# Substitutions in a nanobody against Rickettsia RelE

The surface this nanobody covers on RelE, the toxin of a Rickettsia toxin-antitoxin system, consists of a strand near the N-terminus and neighbouring helices, with a mixture of hydrophobic and charged side chains.

Target: MKEIILEKRIIKILDRYPENHQRKIKNKILALINNSVTNGSKLLVGYHDFYRCDIGEYRIIYCFNETTIYVILVGKGNDSEGYKLLKNIF

Starting nanobody: EVQLVESGGGVVQPGGSLRLSCAASGSTSGIDDMYWYRQAAGIERELIATITRGGGTDYVDSVKGRFTISRDNSENTMYLQMNSLRAEDTGLYYCAAMVIIDYIIKVYWGQGTLVTVSS

This is the structural model for those sequences.
Amino acid sequence: MKEIILEKRIIKILDRYPENHQRKIKNKILALINNSVTNGSKLLVGYHDFYRCDIGEYRIIYCFNETTIYVILVGKGNDSEGYKLLKNIF
Amino acid sequence: EVQLVESGGGVVQPGGSLRLSCAASGSTSGIDDMYWYRQAAGIERELIATITRGGGTDYVDSVKGRFTISRDNSENTMYLQMNSLRAEDTGLYYCAAMVIIDYIIKVYWGQGTLVTVSS
């Protein structure tokens, strides 16, 4: 069973969203434990080892190994906003 | 570290009721959201109910109106009241807890309790 790592900045981002949206996002992240490449998951264009999944208006960017899922970003918007956020982190 | 132990599973006829319990022990102060999952004839666990620390709840459509999730934070115990049970509800039921510690979220799982609905 994989662990999920969400850094403090992701928790702070989630706290800004309505509680029902936070719950949906958390539930989508938890689903990655059973199947880290799910329906709707896809590699981000331009990044070899990062995946994206969606829930409603939200996008979740993550990577994983055999034991751990790392949630890198959670945000609203299109693919170009996701890439901007990813560049700012790395 | 958190340990989760489910109980209350068993064999019941269609239309019957069961109440599942999930007792948490260990470092329980960081427990945030709690969940019930089930694993039926398929190969993937299905999230069926969520309860937040503040008592907010959510359910999948297939159990709405029949199942009620609740929690007692003072006893670190979560419950699932299952009414109007159907054959399709047969499966292994797991509790899970999201625990937030020092900017890391960890998810702990119970071992599961078996629910069989058969006529």

All structures and binding outcomes here are computational estimates, and none has been measured. Each mutant is compared with its parent, the best design so far. Residues belong to the nanobody unless assigned to the target, and numbering is sequential rather than by an antibody scheme.

## Thr50Tyr + Met98Trp

Q: Any binding penalty from Thr50Tyr + Met98Trp?

A: Yes, a predicted penalty. These substitutions put large aromatics into the binding loops CDR2 and CDR3. Neither parent nor mutant can be placed reliably on the target, so contacts cannot explain the result.

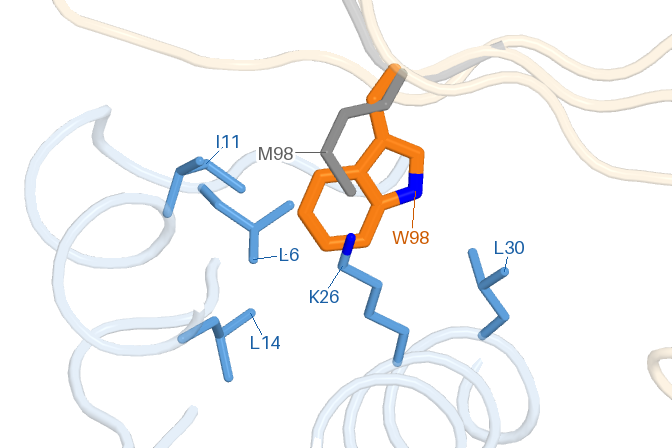
Met98Trp, with the designs overlaid, the old side chain gray, the new orange, and target Leu6, Ile11 and Leu30 blue. In every panel, a dashed line is a polar contact in that particular model; a bond that most other predictions lack is treated as absent in the text.

## Asp33Gly + Tyr35Phe + Tyr103Phe

Q: Does Asp33Gly + Tyr35Phe + Tyr103Phe do anything to binding at all?

A: Yes, it weakens predicted binding. CDR1 loses a charge and a hydroxyl, and CDR3 loses a hydroxyl, but no dependable structure shows which matters.

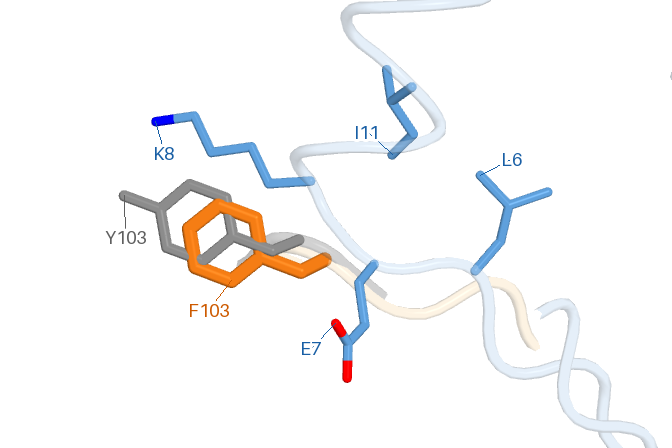
Tyr103Phe, with target Leu6, Glu7, Lys8 and Ile11.

## Tyr103Trp + Val107Thr

Q: What does Tyr103Trp + Val107Thr do to the interaction?

A: It loosens the modelled interaction. CDR3 gains a larger ring and a polar side chain, and its placement remains uncertain.

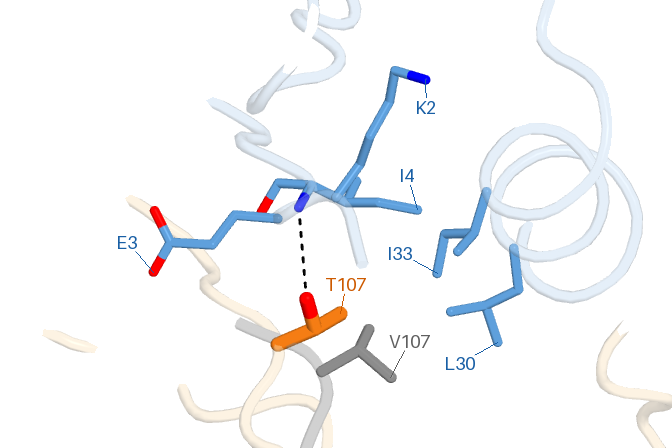
Val107Thr, with target Ile4, Leu30 and Ile33.

## Asp58Gln + Ile105Phe

Q: Any penalty from Asp58Gln + Ile105Phe?

A: Yes, computed binding suffers. Neutralizing position 58 in CDR2 while enlarging 105 in CDR3 yields no trustworthy contacts to interpret.

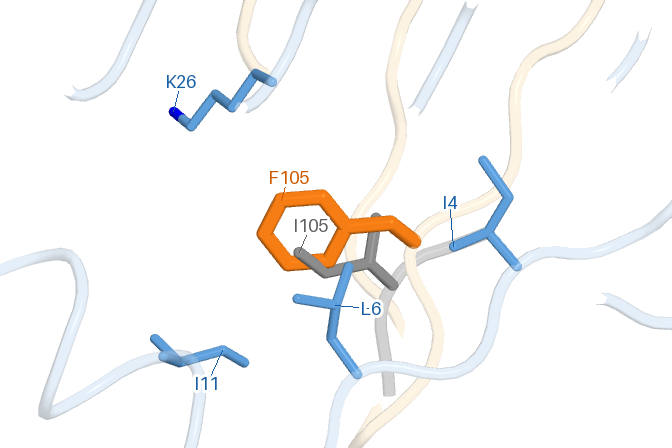
Ile105Phe, with target Ile4, Leu6, Ile11 and Lys26.

## Thr50Glu + Asp58Thr

Q: Does Thr50Glu + Asp58Thr affect binding at all?

A: Yes, it is predicted to weaken it. Moving a negative charge within CDR2 leaves the complex unresolved, and the starting nanobody is still the parent.

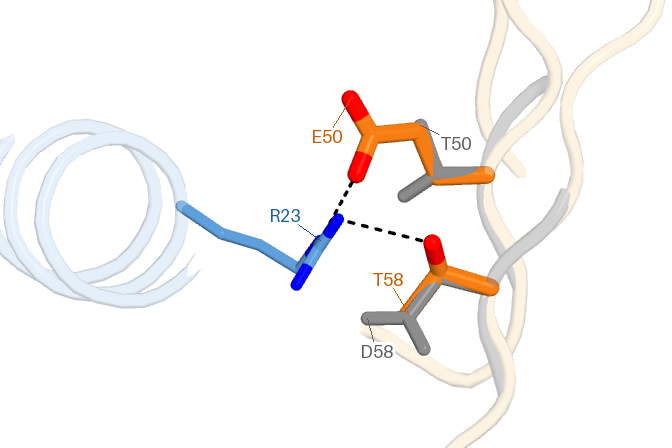
Thr50Glu + Asp58Thr in overlaid designs, with target Arg23.

## Asp58Phe + Met98Trp

Q: What does Asp58Phe + Met98Trp do to the interaction?

A: It greatly tightens the predicted interaction, and this mutant becomes the parent. A credible complex now emerges. Trp98 lies against target Leu6, Ile11, Lys26 and Leu30, while Phe58 rests on target Arg23.

The broad indole plausibly fills a hydrophobic patch between strand and helix, and an aromatic ring suits arginine's long, flat-ended side chain. Trp98 brings no gain when paired with Tyr50, so its context seems to matter.

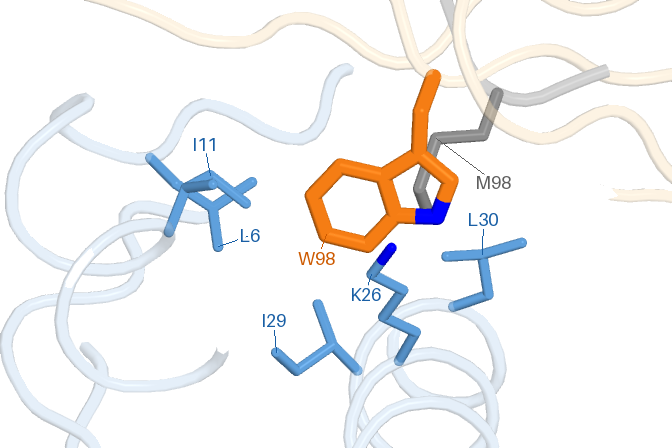
Met98Trp, with target Leu6, Ile11, Lys26 and Leu30.

## Lys106Arg + Val107Pro

Q: Any binding penalty from Lys106Arg + Val107Pro?

A: Yes, a large predicted one. In the parent's CDR3, Lys106 forms a salt bridge with target Glu3, while Val107 contacts target Ile4 and Leu30 and hydrogen-bonds to the former, backbone to backbone. The mutant has no reliable placement. Proline lacks an amide hydrogen and may break this strand pairing, though its effect is not isolated.

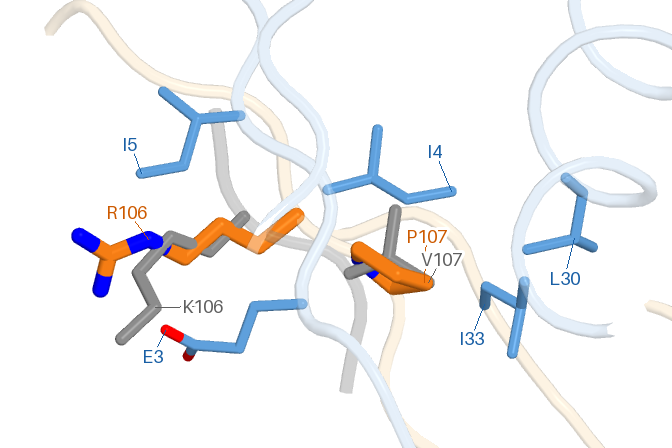
Lys106Arg + Val107Pro, with target Glu3, Ile4 and Leu30.

## Phe58Ile + Ile104Val

Q: Does Phe58Ile + Ile104Val do anything to binding?

A: Yes, it weakens computed binding. Position 58 still meets target Arg23, and 104 in CDR3 still meets target Ile5, but Ile100 loses contact with target Lys8. Isoleucine may cover the arginine less well than a ring does.

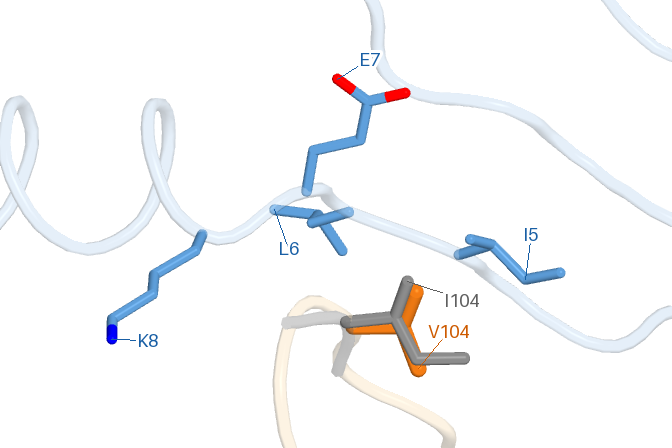
Ile104Val, with target Ile5, Leu6, Glu7 and Lys8.

## Phe58Asp + Trp98Met + Ile105Leu

Q: What does Phe58Asp + Trp98Met + Ile105Leu do to the interaction?

A: It loosens the modelled interaction. The parent's Ile105 pairs with the backbone of target Leu6, whereas the mutant's contacts are uncertain. Removing both aromatics is a likelier cause than the conservative change at 105.

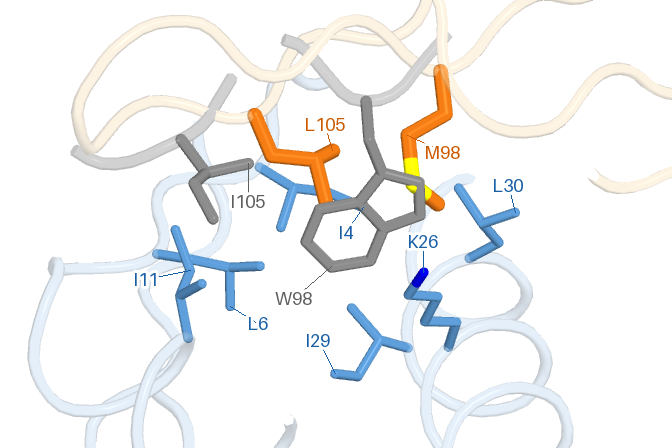
Trp98Met + Ile105Leu, with target Leu6, Ile11 and Leu30.

## Ile100Leu + Ile104Val + Ile105Leu

Q: Any penalty from Ile100Leu + Ile104Val + Ile105Leu?

A: None; it's a predicted bonus, and all three CDR3 substitutions carry forward. Leu105 keeps the backbone bond to target Leu6 and the packing against target Leu6 and Ile11. Position 100 leaves target Lys8 to graze target Ile11, Val104 only brushes the target, and Lys106 loses its salt bridge.

Meanwhile Thr50 gains contact with target Arg23, and Trp98 with target Ile4. The benefit may come from the whole interface settling differently.

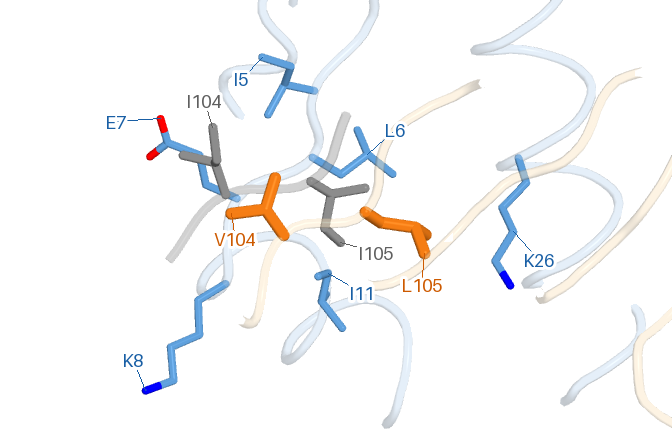
Ile104Val + Ile105Leu, with target Ile5, Leu6 and Ile11.

## Gly30Ser + Tyr35Thr

Q: Does Gly30Ser + Tyr35Thr affect binding at all?

A: Yes, it strengthens predicted binding, giving a new parent. In CDR1, position 30 makes no lasting contact either way. Tyr35 hydrogen-bonds to target Asn27 and leans on target Leu30, whereas Thr35 hardly reaches them.

The smaller residue may let its neighbours approach: Thr50 now hydrogen-bonds to target Asn27, Thr52 gains packing against target Glu19, and Trp98 against target Leu30.

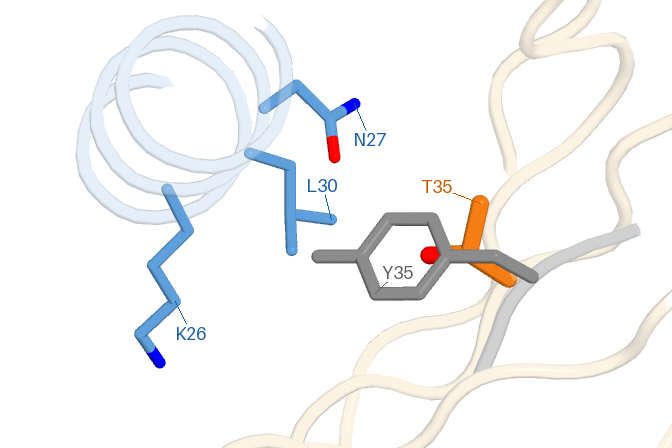
Tyr35Thr, with target Lys26, Asn27 and Leu30.

## Thr52Tyr + Gly56Asn + Lys106Ile

Q: What does Thr52Tyr + Gly56Asn + Lys106Ile do to the interaction?

A: It sharply loosens the computed interaction, leaving no convincing complex. The parent's Gly56 and Lys106 only skim the target, but Thr52 in CDR2 hydrogen-bonds to target Glu19 and sits against target Arg23. Tyrosine may be too bulky there.

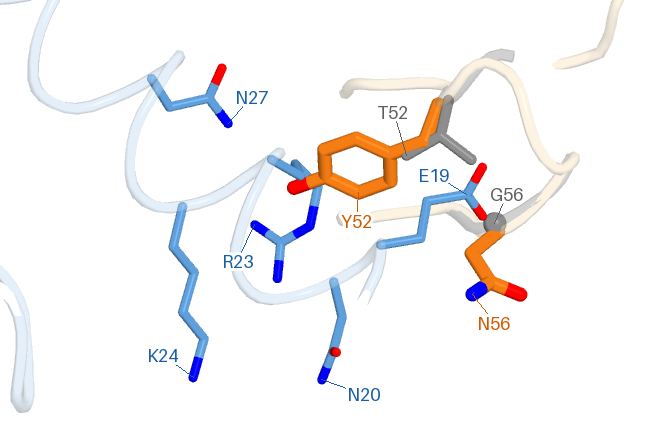
Thr52Tyr + Gly56Asn in overlaid designs, with target Glu19, Asn20 and Arg23.

## Gly54Tyr + Trp98Glu

Q: Any binding penalty from Gly54Tyr + Trp98Glu?

A: Yes, a heavy one is predicted. Position 54 in CDR2 loses its faint touch on target Glu19. Glu98 forms salt bridges with target Arg23 and Lys26 but gives up tryptophan's contacts with target Ile4, Leu6 and Ile29. The hydrogen bonds from Thr50 and Thr52 also vanish. Charge pairing apparently cannot replace hydrophobic bulk here.

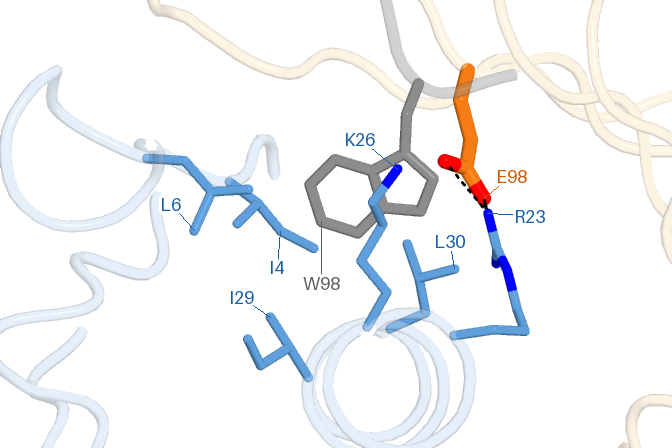
Trp98Glu, with target Leu6, Arg23, Lys26 and Leu30.

## Thr50Gln + Tyr103Asp

Q: Does Thr50Gln + Tyr103Asp do anything to binding?

A: Not really; the prediction is neutral, and the parent stays. Gln50 keeps threonine's contacts and adds a hydrogen bond to target Arg23, while Trp98 loses target Ile29. Asp103 retains tyrosine's packing and backbone bond with target Lys8, suggesting that the ring is dispensable.

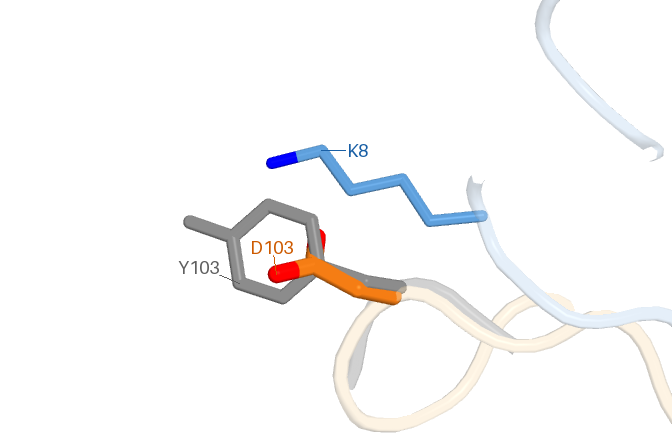
Tyr103Asp, with target Lys8.

## Thr52Ser + Phe58Asp + Trp98Met

Q: What does Thr52Ser + Phe58Asp + Trp98Met do to the interaction?

A: It greatly loosens the predicted interaction, and the placement becomes unreliable. Serine keeps a hydroxyl at 52, so the likelier cause is losing the rings that cover target Arg23 and the hydrophobic patch.

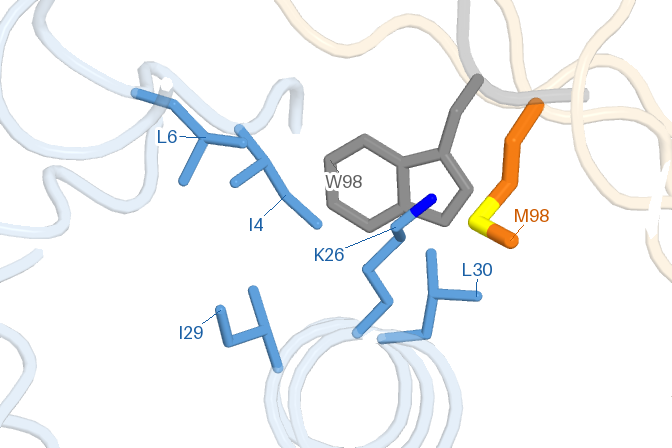
Trp98Met, with target Ile4, Leu6, Ile29 and Leu30.

## Asp33Asn + Trp98Met

Q: Any penalty from Asp33Asn + Trp98Met?

A: Yes, a severe computed penalty, with no dependable complex even though Phe58 remains. Asparagine cannot reproduce the salt bridge from Asp33 to target Lys26, and methionine offers less surface than tryptophan. Either loss could be responsible.

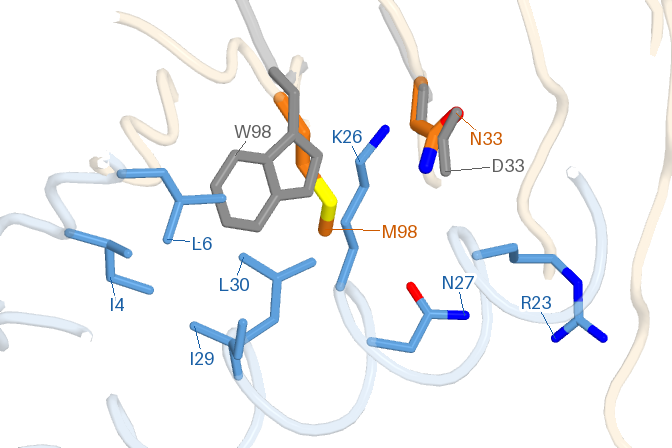
Asp33Asn + Trp98Met in overlaid designs, with target Leu6, Lys26 and Leu30.

## Thr50Ala + Leu105Ile

Q: Does Thr50Ala + Leu105Ile affect binding at all?

A: Yes, it weakens predicted binding greatly. Ile105 keeps leucine's contacts, but Ala50 loses threonine's hold on target Arg23 and Asn27, and Thr52 lets go of target Glu19 and Arg23. Position 50 may therefore help anchor CDR2 to the helix.

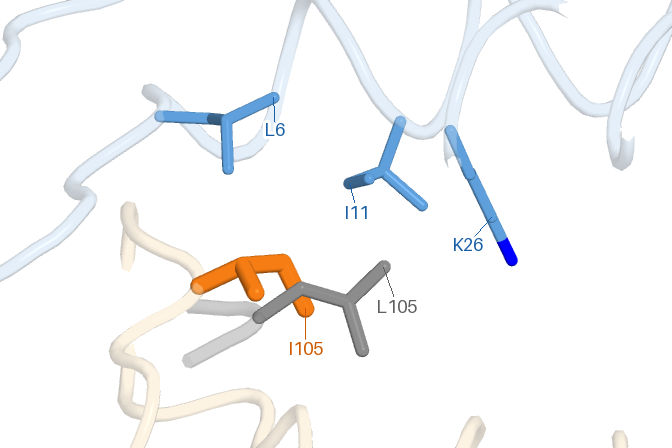
Leu105Ile, with target Leu6, Ile11 and Lys26.

## Leu100Ile + Lys106Trp

Q: What does Leu100Ile + Lys106Trp do to the interaction?

A: It loosens the modelled interaction drastically, and the mutant cannot be placed with confidence. In the parent, Leu100 merely grazes target Ile11 and Lys106 grazes target Ile4, so contacts do not explain a loss this large.

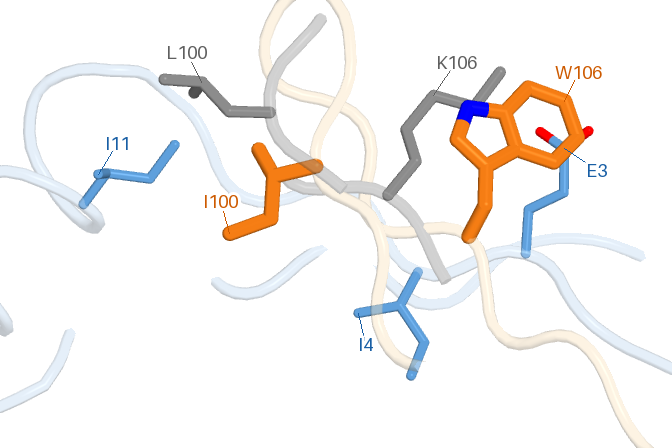
Leu100Ile + Lys106Trp, with target Glu3, Ile4 and Ile11.

## What this target wants

The best design carries Gly30Ser + Tyr35Thr + Asp58Phe + Met98Trp + Ile100Leu + Ile104Val + Ile105Leu. Its predicted binding is far better than the starting nanobody's, and its interface is modelled with moderate confidence.

Final nanobody: EVQLVESGGGVVQPGGSLRLSCAASGSTSSIDDMTWYRQAAGIERELIATITRGGGTFYVDSVKGRFTISRDNSENTMYLQMNSLRAEDTGLYYCAAWVLIDYVLKVYWGQGTLVTVSS

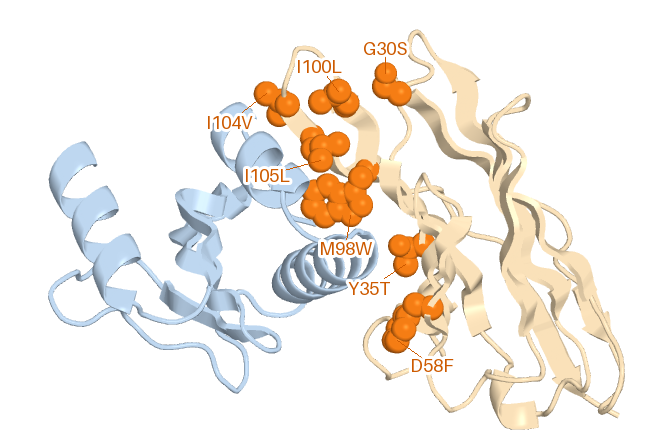
The final complex, with the target pale blue, the nanobody pale orange and substituted side chains as orange spheres.

The predictions favor tryptophan at 98, covering target Ile4, Leu6, Lys26, Ile29 and Leu30. Along the helix, they favor phenylalanine at 58 against target Arg23, an acid at 33 facing target Lys26, threonine or glutamine at 50 bonding to target Asn27, and threonine at 52 bonding to target Glu19. In CDR3, they favor backbone hydrogen bonds from 103 and 105, with aliphatic side chains at 105 and 107.

They disfavor methionine or glutamate at 98, proline at 107, alanine at 50, a bulky ring at 52 and hydrophobic replacements at 106. Because every mutant combines substitutions, each preference remains an inference.